# Substitutions in a minibinder against a bacterial SRPBCC family protein

The target was a bacterial protein of the SRPBCC family, possibly a single domain of it. Its binding site combined a β-sheet surface, mainly the N-terminal strand, with a nearby helical face.

Target sequence: MFVSYFSQVPVPFDVAVERLEPVLGELGGWAHEAYRNGEELRARIGVGKAAPVIAKTVVLEMATPERGPDSLIIPVSWRATGAPMLFPMMRADLHLTRVSKDTTQIRLSGSYTVPLGSIGQIFDDALLHRIAEGTIENFVNRIAEALTTTPRE

Starting minibinder, 69 residues: HYDIPEEFFEAPDRTRVYPSGAVLTTFEDPNGNLKFRLEDAAGNTIFAGPAKHARYILPEMRRYLREHQ

Backbone model:
Amino acid sequence: MFVSYFSQVPVPFDVAVERLEPVLGELGGWAHEAYRNGEELRARIGVGKAAPVIAKTVVLEMATPERGPDSLIIPVSWRATGAPMLFPMMRADLHLTRVSKDTTQIRLSGSYTVPLGSIGQIFDDALLHRIAEGTIENFVNRIAEALTTTPRE
Amino acid sequence: HYDIPEEFFEAPDRTRVYPSGAVLTTFEDPNGNLKFRLEDAAGNTIFAGPAKHARYILPEMRRYLREHQ
Repeated sequence: MFVSYFSQVPVPFDVAVERLEPVLGELGGWAHEAYRNGEELRARIGVGKAAPVIAKTVVLEMATPERGPDSLIIPVSWRATGAPMLFPMMRADLHLTRVSKDTTQIRLSGSYTVPLGSIGQIFDDALLHRIAEGTIENFVNRIAEALTTTPRE
Repeated sequence: HYDIPEEFFEAPDRTRVYPSGAVLTTFEDPNGNLKFRLEDAAGNTIFAGPAKHARYILPEMRRYLREHQ
């Protein structure tokens, strides 16, 4: 299942890359925040009286960044524990792309896979798409905030 | 029609269906932020983001729709 979300920041591409580099180690924590936001969305959309499924840990892995003159691609993957039917594994590419001399696009695009042992048809695919989209939106927005904020010295 | 009028992104709950089965929609998220989504016929999300940024991706979306008839 494929999902994509983008945002724009009013920051030149080279500056955006420079600002992203020192916070790469924080992406795991931001993925955890995005997961928590997805759980809140799931609760609001409602699955009736079902007990909340609690995931406690998000594990994020990054592969080697691929940089060109106008783009940066960081392959990422993550998974959450505790809610296998609603929070599948994600394999995605984080893209930073030069849109103009003053503007950089941030996009996360990839696929999610429902873990083995999920019963499958408990929720419709539109609900799963909404939760996955909200999760990656939160993650992209957190990165956009970091790239827009001047680092403290 | 492969045109996407820019005013399409000014309000929620708009829908445009293309010959390929692609569907472009606008909506408000639970926090009231206006967003859009372009899905293919299989339900894959090809583009999504804040409606206020849609103009930056319009040429890419138009190219996608033209190439996927």

The strands of the site contributed target M1 through Q8, along with V99, S100, Q105 and R107, and the helical face contributed H129, R130, E133 and E137. All structures and binding effects were predicted by computation, and none was measured experimentally. Each step made one substitution in the baseline, the best design up to that point.

## 1. G49F

G49F, in the binder's fourth strand, was predicted to bind far worse. Glycine had only grazed target Y5 and F6, and the variant could not be placed on the target with confidence. There was probably too little room for an aromatic ring so close to the target strand, and G49 was kept.

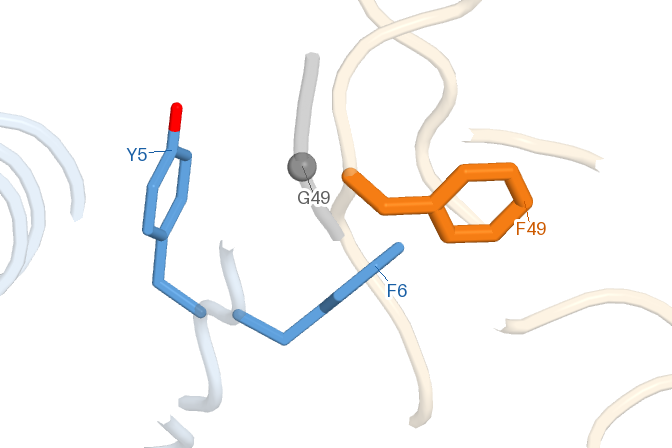
G49F is shown with the variant laid onto the earlier pose, the old side chain in gray, the new one in orange, and target Y5 and F6 in blue. Here and below, any dashes link polar atoms that lie close in one sampled model; the text goes by what most predictions agree on, which may be fewer bonds.

## 2. K52D

The loop substitution K52D left predicted binding about the same. Neither side chain made a lasting contact with the target, which may explain why charge reversal was tolerated. Hydrogen bonds appeared from binder T45 to target H129 and from binder H53 to the backbone of target Q8, but brought no clear benefit. The baseline was unchanged.

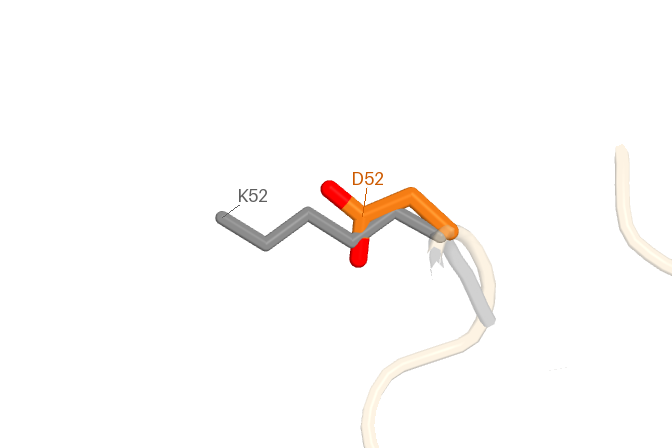
K52D is shown with no target residue near enough to draw.

## 3. N44F

N44F, in a binder loop, was computed to be unfavorable. Asparagine had rested against target F2 and hydrogen-bonded to its backbone, whereas the variant had no reliable binding geometry. A phenylalanine side chain cannot make that bond, which likely mattered more than the added nonpolar surface. N44 stayed.

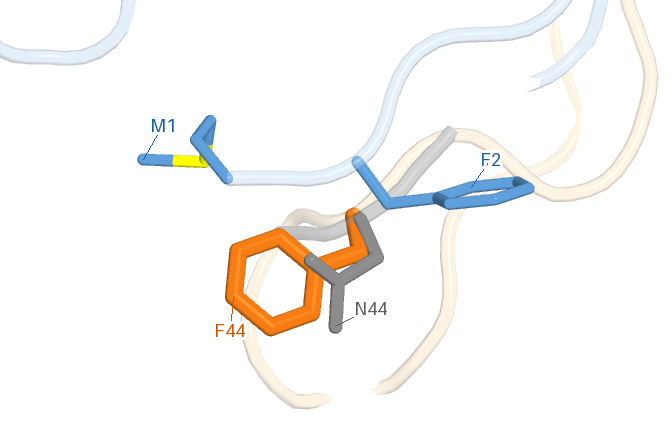
N44F is overlaid on the earlier pose, beside target M1 and F2.

## 4. E39Y

With E39Y in its third strand, the binder was predicted to bind worse. Glutamate had no persistent partner on the target, yet the tyrosine variant's placement became uncertain. The contacts did not explain this result, and the substitution was dropped.

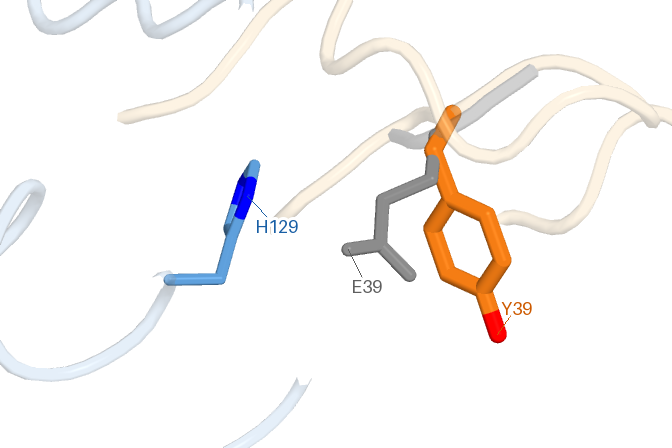
E39Y is shown with target H129.

## 5. Y56H

Y56H, in the binder's first helix, was predicted to bind better. Histidine lay against target Q8 and V99, as tyrosine had. The smaller ring may have suited this partly polar patch, although the unchanged contacts offered no clear reason for the gain. Y56H entered the baseline.

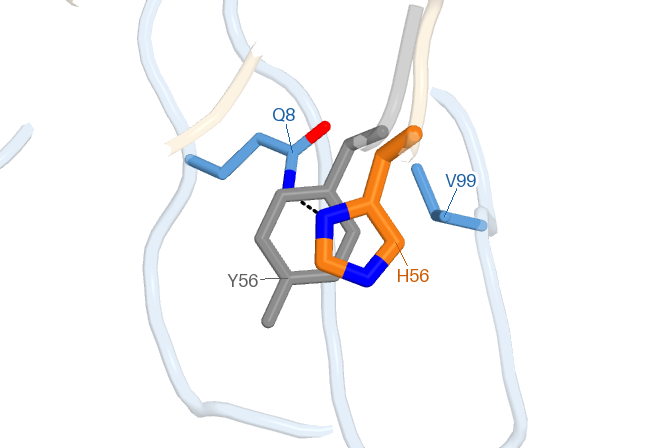
Y56H is shown beside target Q8 and V99.

## 6. A48P

A48P, in the fourth strand, was computed to be strongly unfavorable. Alanine had touched target Y5 and shared a backbone hydrogen bond with target F6, as paired β-strands do. No dependable complex emerged with proline, which lacks an amide hydrogen and probably disrupted that pairing. The substitution was rejected.

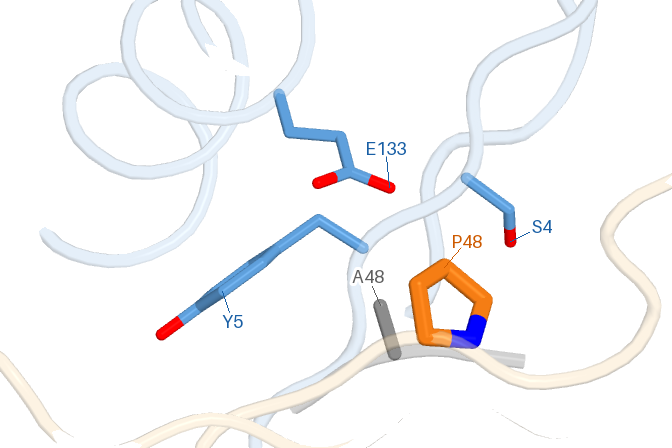
A48P is shown among target S4, Y5 and E133.

## 7. I46M

I46M, in the same strand, was computed to be favorable. Isoleucine had only brushed target F2 and S4, while methionine packed against F2, perhaps because its longer, unbranched chain reached the ring more easily. Binder T45 also gained hydrogen bonds to target H129 and E133, although binder E39 now lay near the like-charged E133. I46M was carried forward with Y56H.

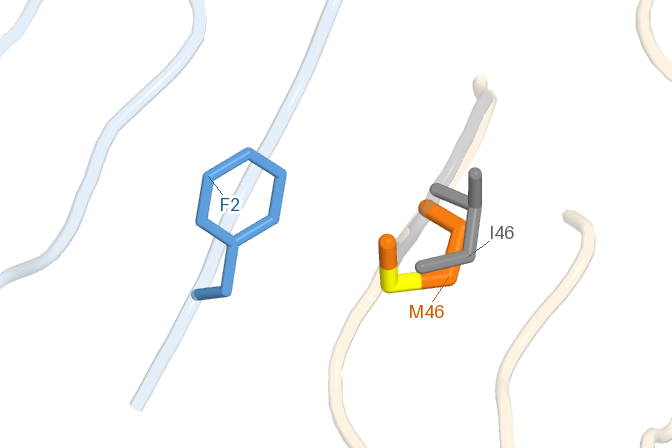
I46M is shown next to target F2.

## 8. R37I

The third-strand variant R37I was predicted to bind much worse. Arginine had formed a salt bridge with target E133 and lain against target R130, despite their shared positive charge. The variant had no well-defined position on the target, suggesting that a short nonpolar branch could not replace the long charged side chain. R37 was retained.

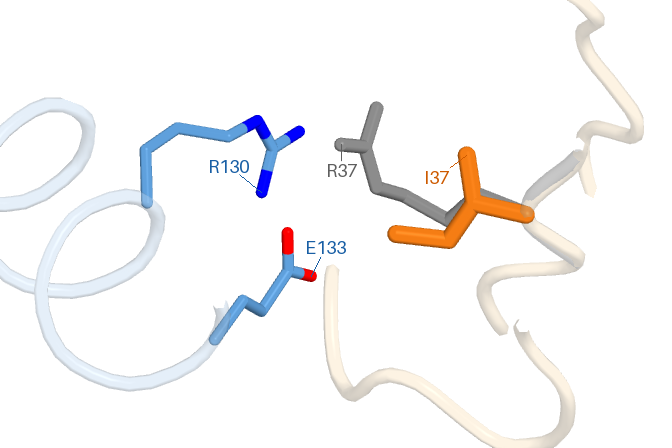
R37I is superimposed on the earlier pose, with target R130 and E133.

## 9. R37A

R37A was also computed to be highly unfavorable. Alanine could supply neither the salt bridge to target E133 nor the reach to target R130, and the bound arrangement was again uncertain. Since both a small and a branched replacement fared badly, the loss of arginine itself was the likelier cause. The baseline stood.

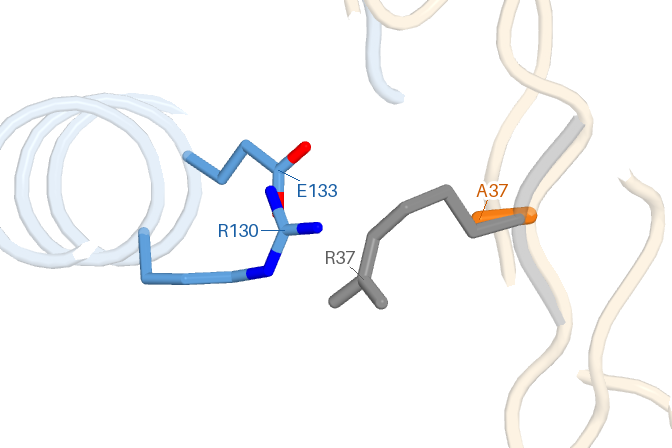
R37A is laid onto the earlier pose, near target R130 and E133.

## 10. P50L

With P50L in the fourth strand, the design was predicted to bind far worse. Proline had made only marginal contact with target Y5, F6 and S7, but the leucine variant could not be positioned reliably. Proline may have mattered more for the local backbone shape than for direct packing, and it was kept.

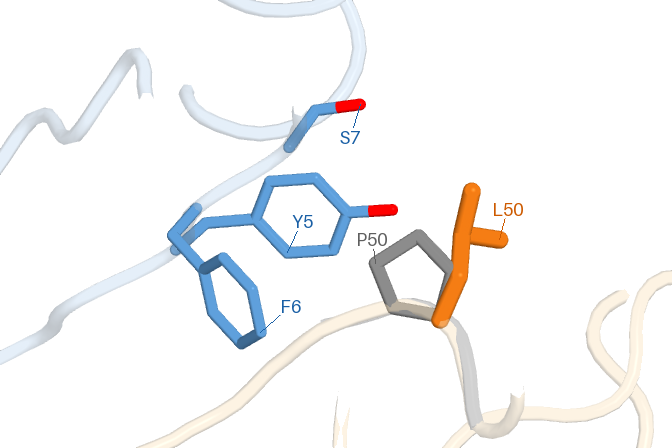
P50L is overlaid on the earlier pose, alongside target Y5, F6 and S7.

## 11. P50V

P50V was likewise computed to be very unfavorable. Proline's light contacts with target Y5, F6 and S7 gave way to an ill-defined complex. Valine is smaller than leucine and usually suits strands, so this result supported a specific role for the proline ring. The substitution was discarded.

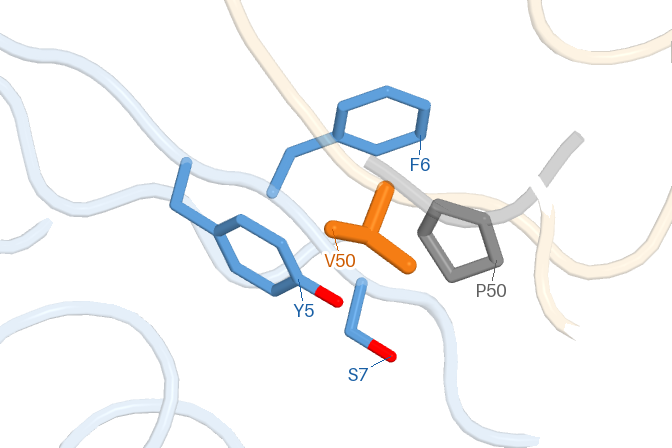
P50V is shown on the earlier pose, with target Y5, F6 and S7.

## 12. G43V

G43V, in a loop, was computed to be roughly neutral. Valine preserved the backbone hydrogen bond to target H129 and added packing against target A126, while binder T45 lost its packing against target E133. The gain and loss may have offset each other. G43 remained in the baseline.

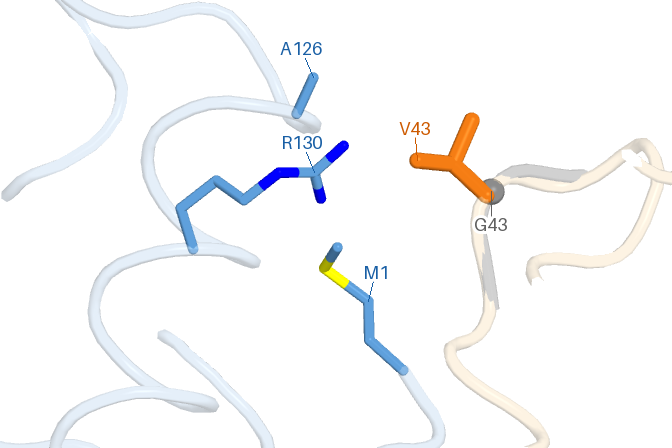
G43V is shown with target M1, A126 and R130.

## 13. A48G

The A48G variant was predicted to bind much worse. Alanine had held a backbone hydrogen bond with target F6, and no trustworthy binding mode was found with glycine. Glycine can form the same bond, so its flexibility or lack of a side chain was the more plausible cause. It was not adopted.

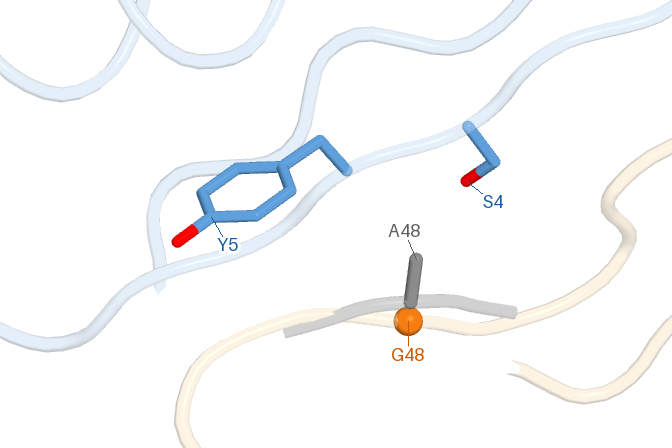
A48G is superimposed on the earlier pose, beside target S4 and Y5.

## 14. K35Y

K35Y, in the third strand, was computed to be strongly unfavorable. Lysine had lain against target E137 and formed a salt bridge with it. The variant was modelled in a different pose, with tyrosine against target G68 and P69, suggesting that the charge pair had helped locate the binder. K35 was kept.

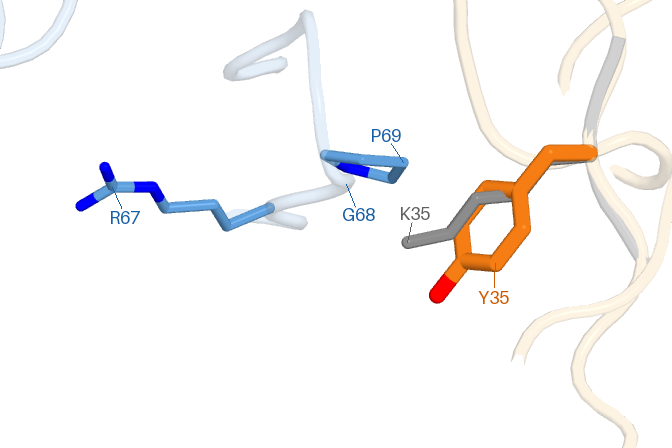
K35Y is shown with the old binder laid onto the new pose, near target R67, G68 and P69.

## 15. M46T

With M46T, the binder was predicted to bind far worse. Methionine had packed against target F2, whereas the threonine variant had no convincing placement. Threonine is β-branched like the original isoleucine, but smaller and more polar, and was probably less able to cover the ring. M46 stayed.

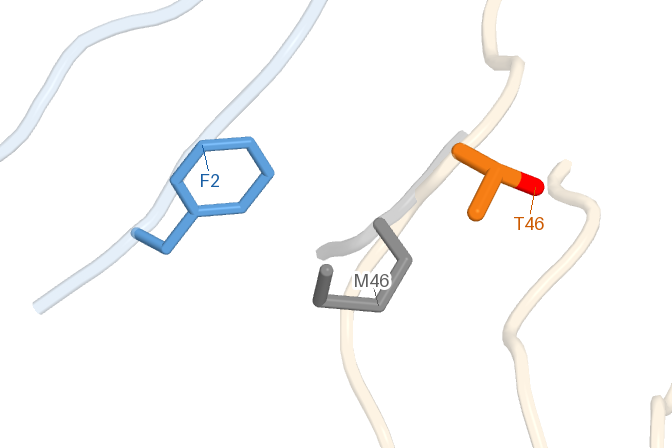
M46T is shown beside target F2.

## 16. A48L

With A48L, the binder was predicted to bind far better. Leucine kept the backbone hydrogen bond with target F6 and added packing against target Y5 and E133. It probably filled space between the target's strand and helix while preserving strand pairing. Elsewhere, binder H53 gained contact with target S7, and binder K35 lost its packing against target E137 but kept the salt bridge. A48L joined the baseline.

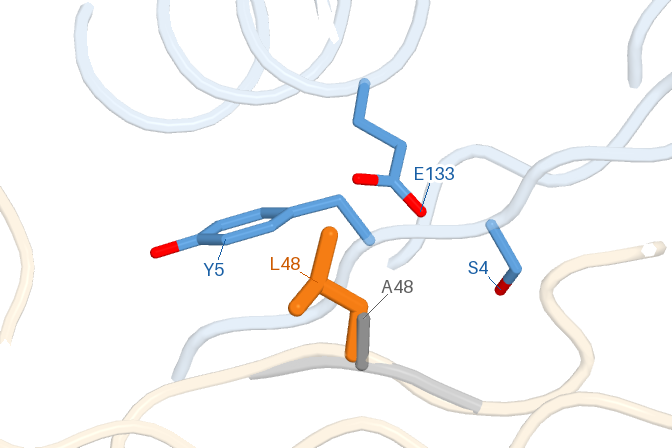
A48L is shown among target S4, Y5 and E133.

## 17. E60D

E60D, in the first helix, made little difference to predicted binding. Glutamate had formed a salt bridge with target R107, while the shorter aspartate had no consistent partner. New contacts may have compensated: target R107 hydrogen-bonded to the backbone of binder M46 and met binder F47, and binder H53 hydrogen-bonded to target Q8. E60 was retained.

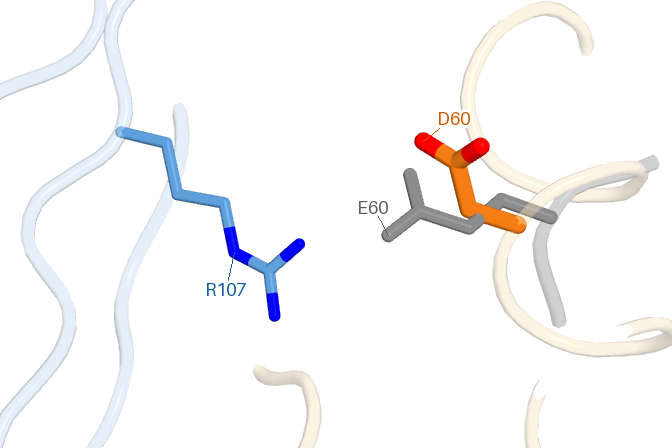
E60D is shown with target R107.

## Final design

The best design carried I46M, A48L and Y56H. It was predicted to bind far better than the starting design, and its interface was modelled with confidence.

Final sequence: HYDIPEEFFEAPDRTRVYPSGAVLTTFEDPNGNLKFRLEDAAGNTMFLGPAKHARHILPEMRRYLREHQ

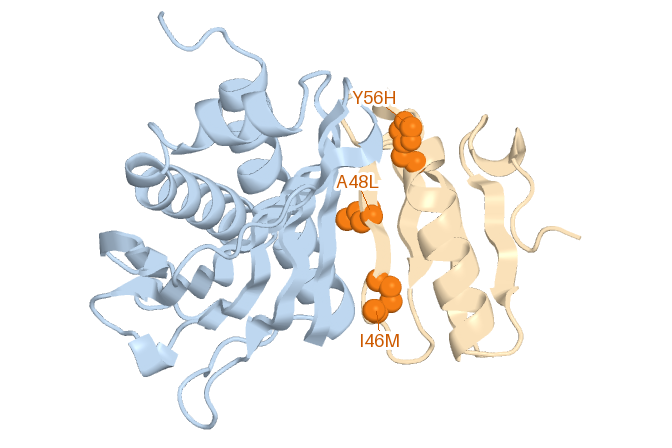
The final complex is shown with the target in pale blue, the binder in pale orange, and the I46M, A48L and Y56H side chains as orange spheres.

## What the predictions favored

The predictions favored a binder that paired with the target's N-terminal strand, through backbone hydrogen bonds from binder T45 to target F2 and S4 and from binder L48 to target F6. Hydrophobic side chains with enough reach reinforced this pairing: methionine at binder position 46 against target F2, and especially leucine at 48 against target Y5 and E133. Binder F36 and I57 also covered target F6 but were not varied. Asparagine was preferred to phenylalanine at binder position 44, where it bonded to the target backbone, and histidine to tyrosine at 56.

On the helical face, the predictions favored long, positively charged side chains, with binder K35 and R37 meeting target E137 and E133, respectively. Binder positions 43, 52 and 60 each tolerated the one alternative tried. The changes to avoid in the binder were uncharged replacements at 35 or 37, tyrosine at 39, a short polar residue at 46, proline or glycine at 48, a bulky ring at 49, and loss of the proline at 50.